Scientist: The target is a thioredoxin family protein from Euryarchaeota: MAIKVINFYQEGCMGCEEQAPILHEVEQNLGITIEEIDAVKNPHYIKEYNLRVTPTTLVIEDDRVRERMEGLVHREDLETAIRRHLPRPLPG

The starting minibinder is: NKKKEEEEEEEELEDLKTYLTAIIFIINNLIEKGKEDPEMRRLKRKFERLKEEFFKKKDEKDLKLFEKFKKKLEKLKKEVEEVLKKNQ

A model of the two together, with the target as the first chain:
């Protein structure tokens, strides 16, 4: 069971700039990688994921979108959404 | 034949919608850069209405409708760019 977390941004977008350090904190806290893709430079993703705004963060599992977070997402909400799809940590 | 032509028109329409969504992202960013300018605030109101209409109708399969959106959005983009140019 593998998940992919992708943040779609746009260069110079203020919400995206605010989102970026939050993404990095979540990566560190959860031990994951969040892929960051410029939606304007890669517009085929707009169609593929029906993007409506930047930033948009998706959690994808088995090629299906499990979480869709549009606009700025605060650290706790982002971590909670991602954790729902991570393997449970080992006890202890 | 009709089946093939319908698939090509549908693909053309979805490509147009994708292009227009990218234009909307660009306009939004440009407006934010100039948000202190009164002319930009006027353009922002126009943009928000146009953006709302576009997404409300995004699932429609009317190519001519989205060609009209294209004209409006491209014109708006130019207007926003001109305001930013004056402020530089």
């Amino acid at each position: 069971m593998a998940i992919k977390v992708i943040n779609f941004y746009q260069e110079g977008c203020m919400g995206c700039e605010e989102q970026a350090p939050i993404l990095h904190e979540v990566e560190q806290n959860l031990g994951i990688t969040i892929e960051e893709i410029d939606a304007v430079k890669n517009p085929h993703y707009i169609k593929e994921y029906n993007l409506r705004v930047t930033p948009t963060t998706l959690v994808i599992e088995d090629d299906r979108v499990r979480e869709r977070m549009e606009g700025l997402v605060h650290r706790e909400d982002l971590e909670t959404a991602i954790r729902r799809h991570l393997p449970r940590p080992l006890p202890g | 034949n009709k089946k093939k032509e319908e698939e090509e028109e549908e693909e053309e329409l979805e490509d147009l919608k994708t292009y227009l969504t990218a234009i909307i992202f660009i306009i939004n960013n440009l407006i934010e850069k100039g948000k202190e300018d009164p002319e930009m605030r006027r353009l922002k109101r126009k943009f928000e209405r146009l953006k709302e209409e576009f997404f409300k109708k995004k699932d429609e399969k009317d190519l001519k409708l989205f060609e009209k959106f294209k004209k409006k959005l491209e014109k708006l983009k130019k207007e926003v760019e001109e305001v930013l140019k004056k402020n530089q």

Colleague: All the structures and binding effects we discuss are computed, not measured.

Scientist: Take E14D, in the binder's first helix, where Glu14 rests against the target's Lys47. Is the variant predicted to be a stronger binder or a weaker one?

Colleague: Neither; it is predicted to bind about equally. Asp14 keeps the contact and adds a salt bridge to Lys47, but water may compete for those charges, leaving little net gain. The starting sequence remains the working design.

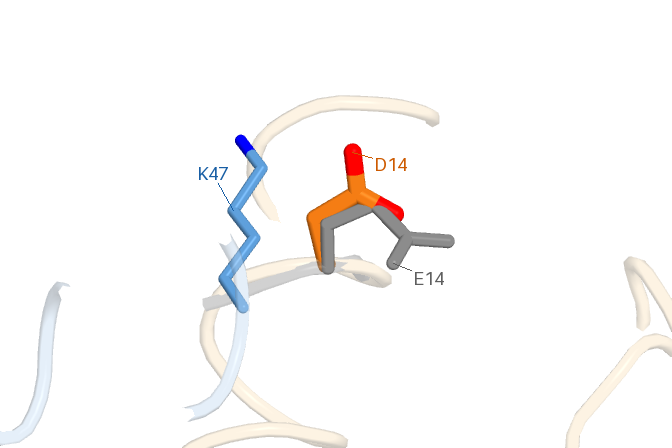
E14D beside the target's Lys47, with the old side chain gray, the new one orange and target residues blue. Dashes in these pictures mark polar contacts in a single prediction; only those that persist from model to model count as bonds in the text.

Scientist: The binder's Thr18 sits against Pro43 and Ile46 on a target helix. Is T18Y predicted to be beneficial, detrimental or neutral?

Colleague: Strongly detrimental. No reliable bound arrangement emerges. A tyrosine ring probably needs more room than these closely meeting helices allow, so Thr18 stays.

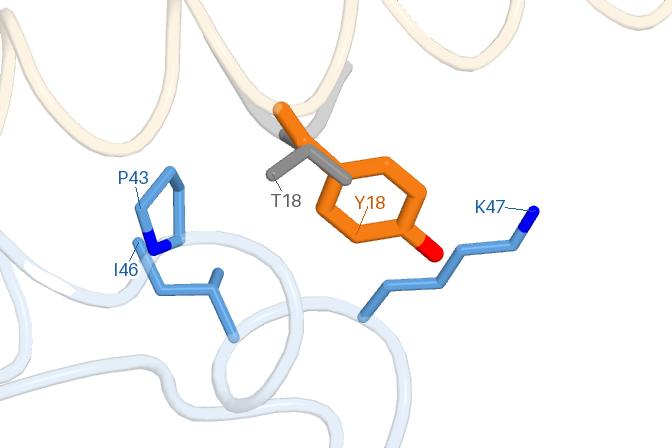
T18Y with the target's Pro43, Ile46 and Lys47.

Scientist: T18L puts leucine against that same Pro43 and Ile46. Does predicted binding rise?

Colleague: No, it falls sharply, again without a credible complex. Leucine suits a nonpolar patch chemically, but reaches farther than threonine, so size may be the limit here. We keep threonine.

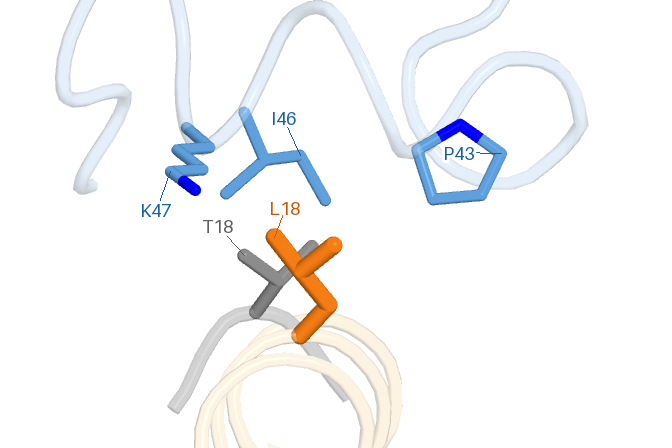
T18L with the target's Pro43, Ile46 and Lys47.

Scientist: In the binder's second helix, Phe55 lies against the target's Arg52. Does F55D gain or lose predicted affinity?

Colleague: It loses a great deal, and its placement on the target becomes uncertain. Aspartate could pair with arginine in principle, but it lacks the broad face that a ring offers to arginine's flat, charged end. Phe55 stays.

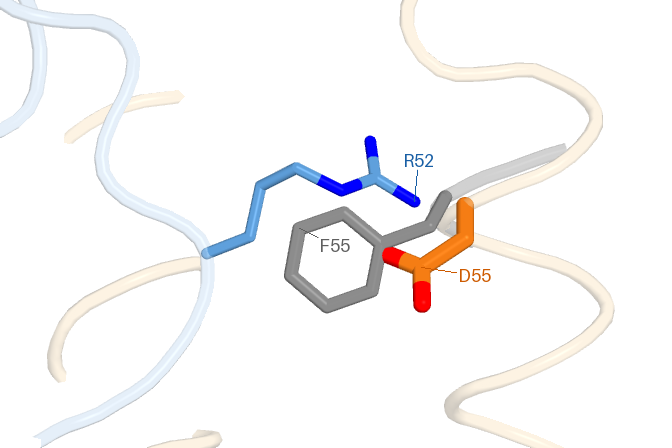
F55D near the target's Arg52, with the variant overlaid on the earlier design's pose.

Scientist: Next is E14A+T18S+N29Q. Glu14 touches the target's Lys47, and Thr18 its Pro43 and Ile46. Asn29 meets the target's Gln10 and hydrogen-bonds to the backbone of its Glu11. Stronger or weaker?

Colleague: Weaker, by prediction, so none is kept. Ala14 and Ser18 only graze the target. Gln29 retains the backbone bond, hydrogen-bonds to Gln10 and touches Gly12, while the binder's own Glu11 forms a salt bridge with Lys47. The lost packing may outweigh these additions, though no mutation can be singled out.

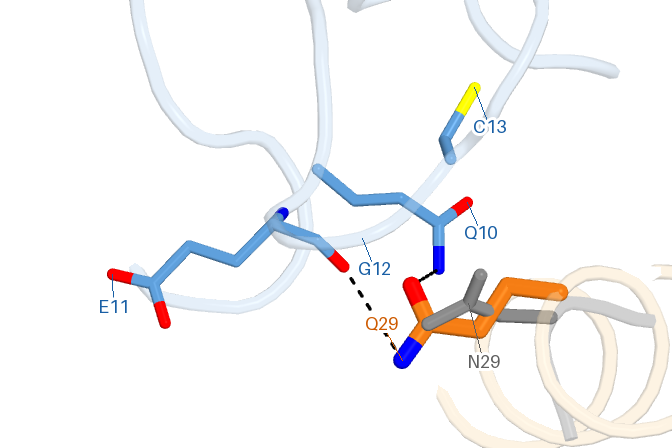
N29Q with the target's Gln10, Glu11, Gly12 and Cys13.

Scientist: Consider T21V+F25L+F55M. Thr21 touches the target's Ile46, and Phe55 its Arg52. Phe25, in the first helix, contacts Val40, Ile46, Leu51, Arg52, Val53 and Thr54, with a backbone hydrogen bond involving Gln10. Which label fits?

Colleague: Detrimental, by a large predicted margin. Val21 still meets Ile46, but Leu25 retains only Val53 and the Gln10 bond, and Met55 scarcely reaches Arg52. Thinner packing where the rings were is a plausible cause. The working design is unchanged.

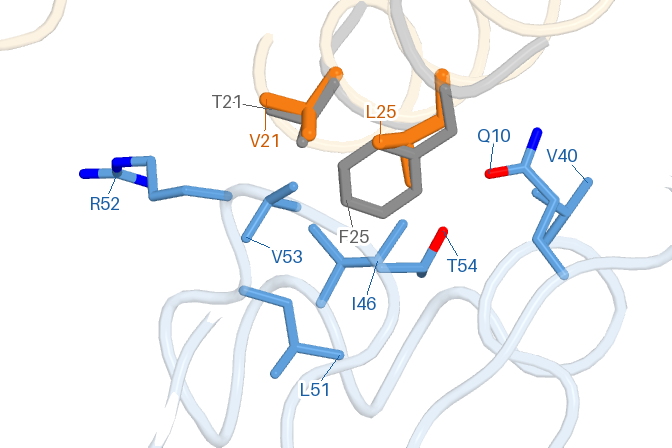
F25L and T21V with the target's Gln10, Val40, Ile46 and Leu51 through Thr54.

Scientist: In D15W+N29K+F55D, the original Asp15 just brushes the target's Lys47, Asn29 engages its Gln10 and Glu11, and Phe55 covers Arg52. Does binding rise?

Colleague: No, predicted binding drops steeply, with no dependable docking, and the set is discarded. F55D does comparable damage alone, so we learn little about the other mutations.

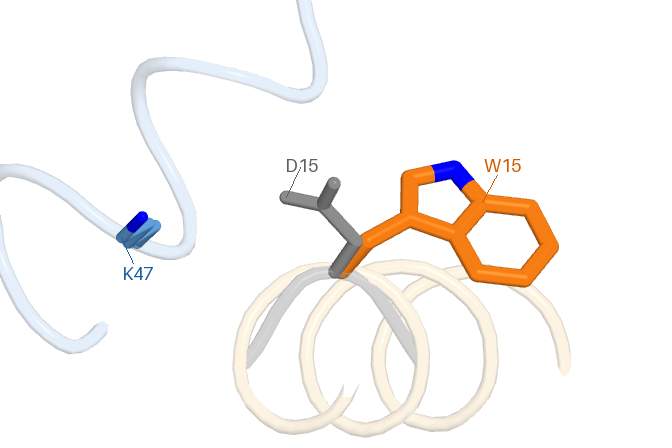
D15W near the target's Lys47, with the variant overlaid on the earlier design's pose.

Scientist: F25H+E32I+F55W changes Phe25 on the patch around the target's Val40 and Val53, Glu32 against its Met14, and Phe55 against Arg52. Is affinity gained or lost?

Colleague: Much of the predicted affinity is lost, along with any trustworthy complex. Histidine may be too polar for that patch, or tryptophan too bulky, but this trial cannot separate them. None carries forward.

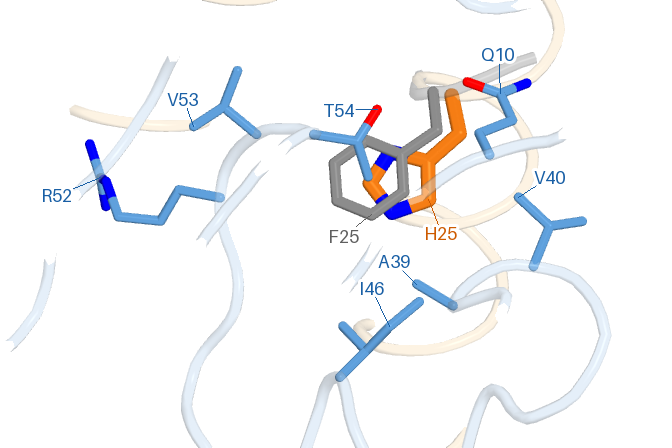
F25H overlaid on the earlier design's pose, with the target's Gln10, Ala39, Val40, Ile46, Arg52, Val53 and Thr54.

Scientist: The binder's Ile26 leans on the target's Val40. Does I26Y make a stronger binder or a weaker one?

Colleague: A far weaker one in the prediction, which finds no convincing fit. The long ring probably crowds the space beside Val40. Ile26 stays.

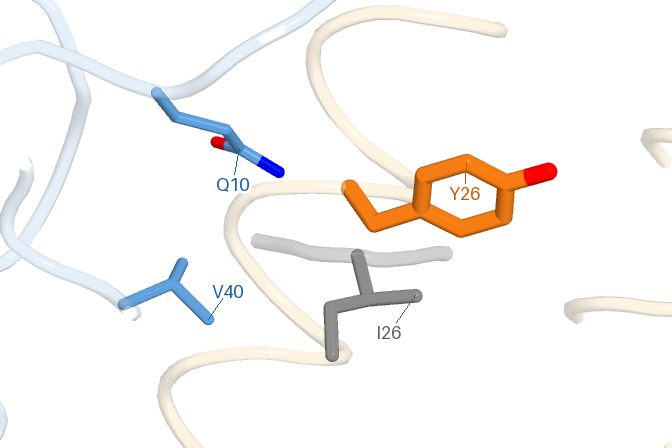
I26Y with the target's Gln10 and Val40.

Scientist: F25Y adds a hydroxyl to the ring that spans the target's Val40, Ile46 and the Leu51 to Thr54 loop. Beneficial, detrimental or neutral?

Colleague: Predicted to be severely detrimental, leaving the binding position unresolved. The hydroxyl may lack room or a hydrogen-bond partner in these largely nonpolar surroundings. We reject it.

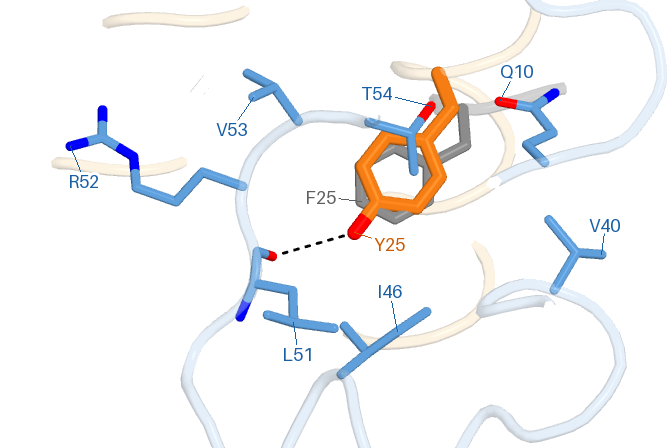
F25Y with the target's Gln10, Val40, Ile46 and Leu51 through Thr54.

Scientist: I26L swaps the isoleucine touching the target's Val40 for its isomer. Does predicted binding rise?

Colleague: No, it falls, so isoleucine remains. Leu26 makes only glancing contact with Gln10 and Val40. Leucine branches farther from the backbone, which may put its bulk in a less useful place.

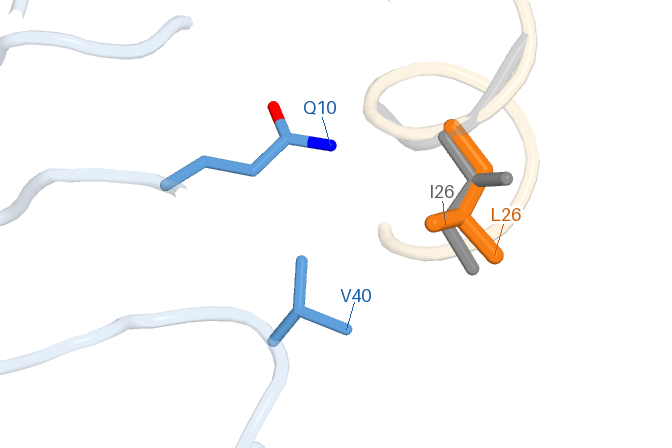
I26L with the target's Gln10 and Val40.

Scientist: F25I replaces the ring lying across the target's Val40, Ile46 and Leu51 to Thr54 loop. Does it gain or lose affinity?

Colleague: It gains predicted affinity and becomes the working design. Ile25 contacts less of the target, mainly Arg52 and Thr54, but its neighbors adjust. The binder's Asn29 trades its bond to the target's Glu11 backbone for hydrogen bonds to Gln10 and Thr54. The binder's Lys33 reaches Met14, while Glu14 slips away from Lys47. Isoleucine's particular shape may let the helix seat better, which the leucine combination does not achieve.

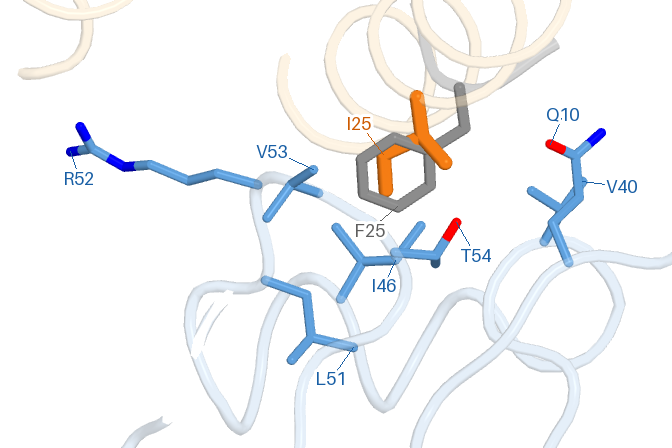
F25I with the target's Gln10, Val40, Ile46 and Leu51 through Thr54.

Scientist: On that background comes E14D+I26T+R49K. Glu14 now only skims the target's Lys47, Ile26 touches Val40, and Arg49, in the binder's second helix, has no lasting target contact. Stronger or weaker?

Colleague: Stronger, as modelled, and all three enter the working design. Asp14 rests against Lys47 with a salt bridge, Thr26 hydrogen-bonds to Gln10, and Lys49 stays clear of the target. The binder's Ala22 now meets Val40, and its Lys33 meets Gly12. Threonine keeps isoleucine's early branching and adds a hydroxyl, which may suit this spot. Still, no mutation gets sole credit, and E14D alone was neutral in the starting design.

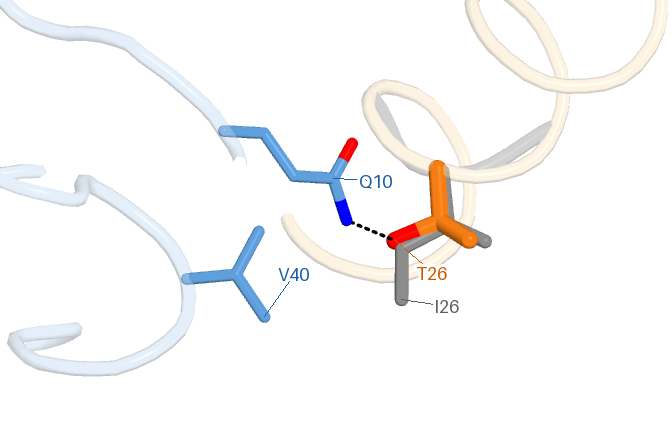
I26T with the target's Gln10 and Val40.

Scientist: In this design Ile25 nestles against the target's Ile46, Arg52 and Thr54. Which label does I25V get?

Colleague: Detrimental, with a large predicted loss and no well-defined complex. Valine branches the same way but is one carbon shorter, so the site seems to need isoleucine's reach as well as its shape. Ile25 stays.

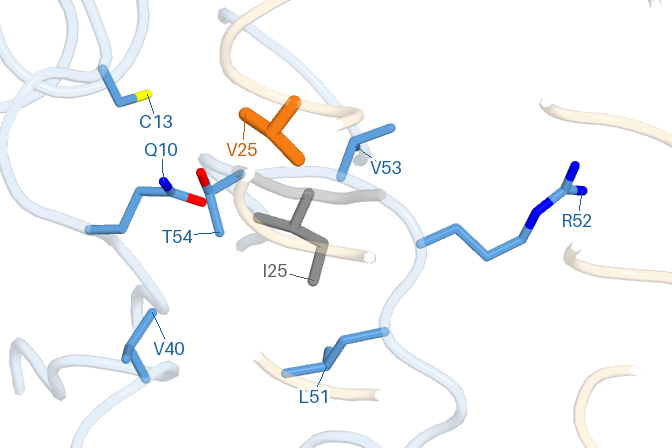
I25V with the target's Gln10, Cys13, Val40 and Leu51 through Thr54.

Scientist: Lys58, in a binder loop, hydrogen-bonds to the target's Asn50. Does binding rise with K58L?

Colleague: No, it stays roughly flat in the prediction. Leu58 gives up the bond and lightly touches Arg52, suggesting that the bond contributes little. The mutation is not adopted.

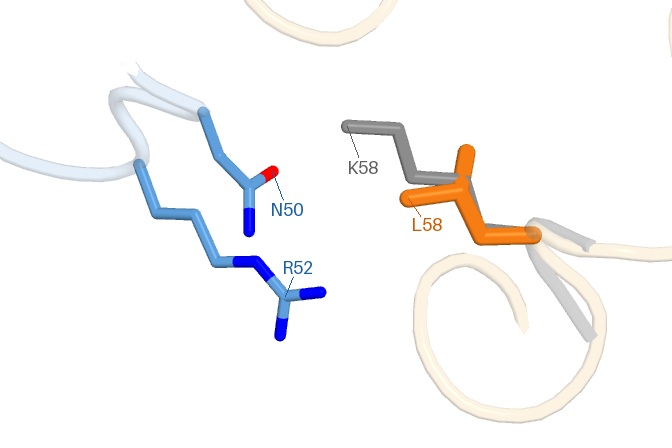
K58L with the target's Asn50 and Arg52.

Scientist: Glu53, in the binder's second helix, makes no consistent target contact. Does E53D gain or lose affinity?

Colleague: Neither, to judge by the prediction. Asp53 keeps the charge and also stays off the target, which probably explains it. We retain Glu53.

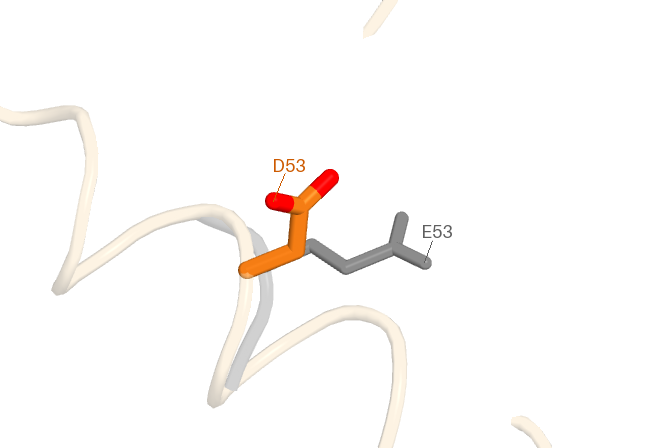
E53D, with no target residue close enough to draw.

Scientist: E7K reverses a charge early in the binder's first helix, where Glu7 has no persistent target partner. Stronger or weaker?

Colleague: Neither; predicted binding is about the same. Lys7 finds no partner either, so the charge here seems to matter little. Glu7 stays.

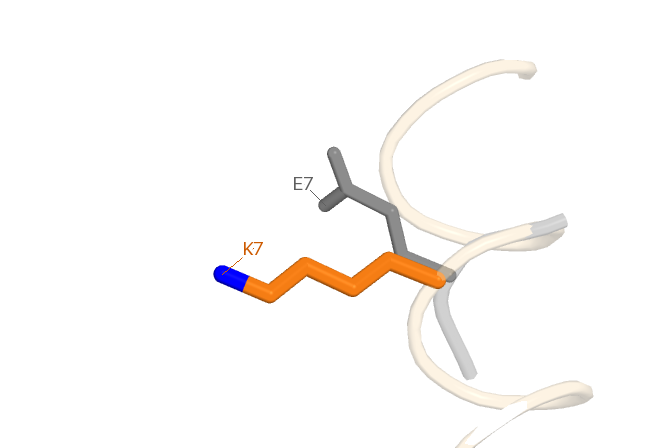
E7K, with no target residue close enough to draw.

Scientist: Which design comes out best overall?

Colleague: The one carrying E14D+F25I+I26T+R49K. It is predicted to bind far better than the start, with a confidently modelled interface.

Its sequence is: NKKKEEEEEEEELDDLKTYLTAIIITINNLIEKGKEDPEMRRLKRKFEKLKEEFFKKKDEKDLKLFEKFKKKLEKLKKEVEEVLKKNQ

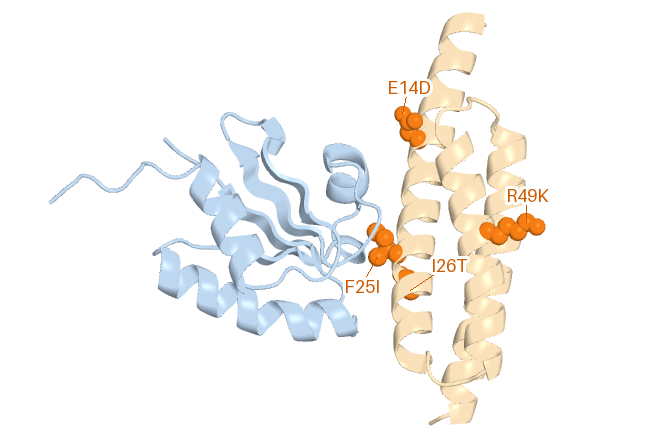
The final complex, with the target pale blue, the binder pale orange and the side chains that differ from the start as orange spheres.

Scientist: What does this target want from a binder?

Colleague: The predictions favor a closely fitted helix of compact side chains. Binder position 25 is particularly selective, preferring isoleucine against the target's Ile46, Arg52 and Thr54. Thr18, Thr21 and Ala22 cover the target's nonpolar Pro43, Ile46 and Val40. Short polar residues, Thr26 and Asn29, supply hydrogen bonds to Gln10, with Asn29 also bonding to Thr54 and touching Cys13. Toward the ends of the interface, Asp14 pairs with Lys47, though its own benefit is unproven, and Lys33 lies against Gly12 and Met14. From the second helix, phenylalanine at 55 is favored against Arg52.

The predictions argue against tyrosine or leucine at binder positions 18 and 26, tyrosine or valine at 25, and aspartate at 55. Positions 7, 53 and 58 tolerate the substitutions tried. Throughout, exact fit appears to matter more than added bulk or a longer list of contacts.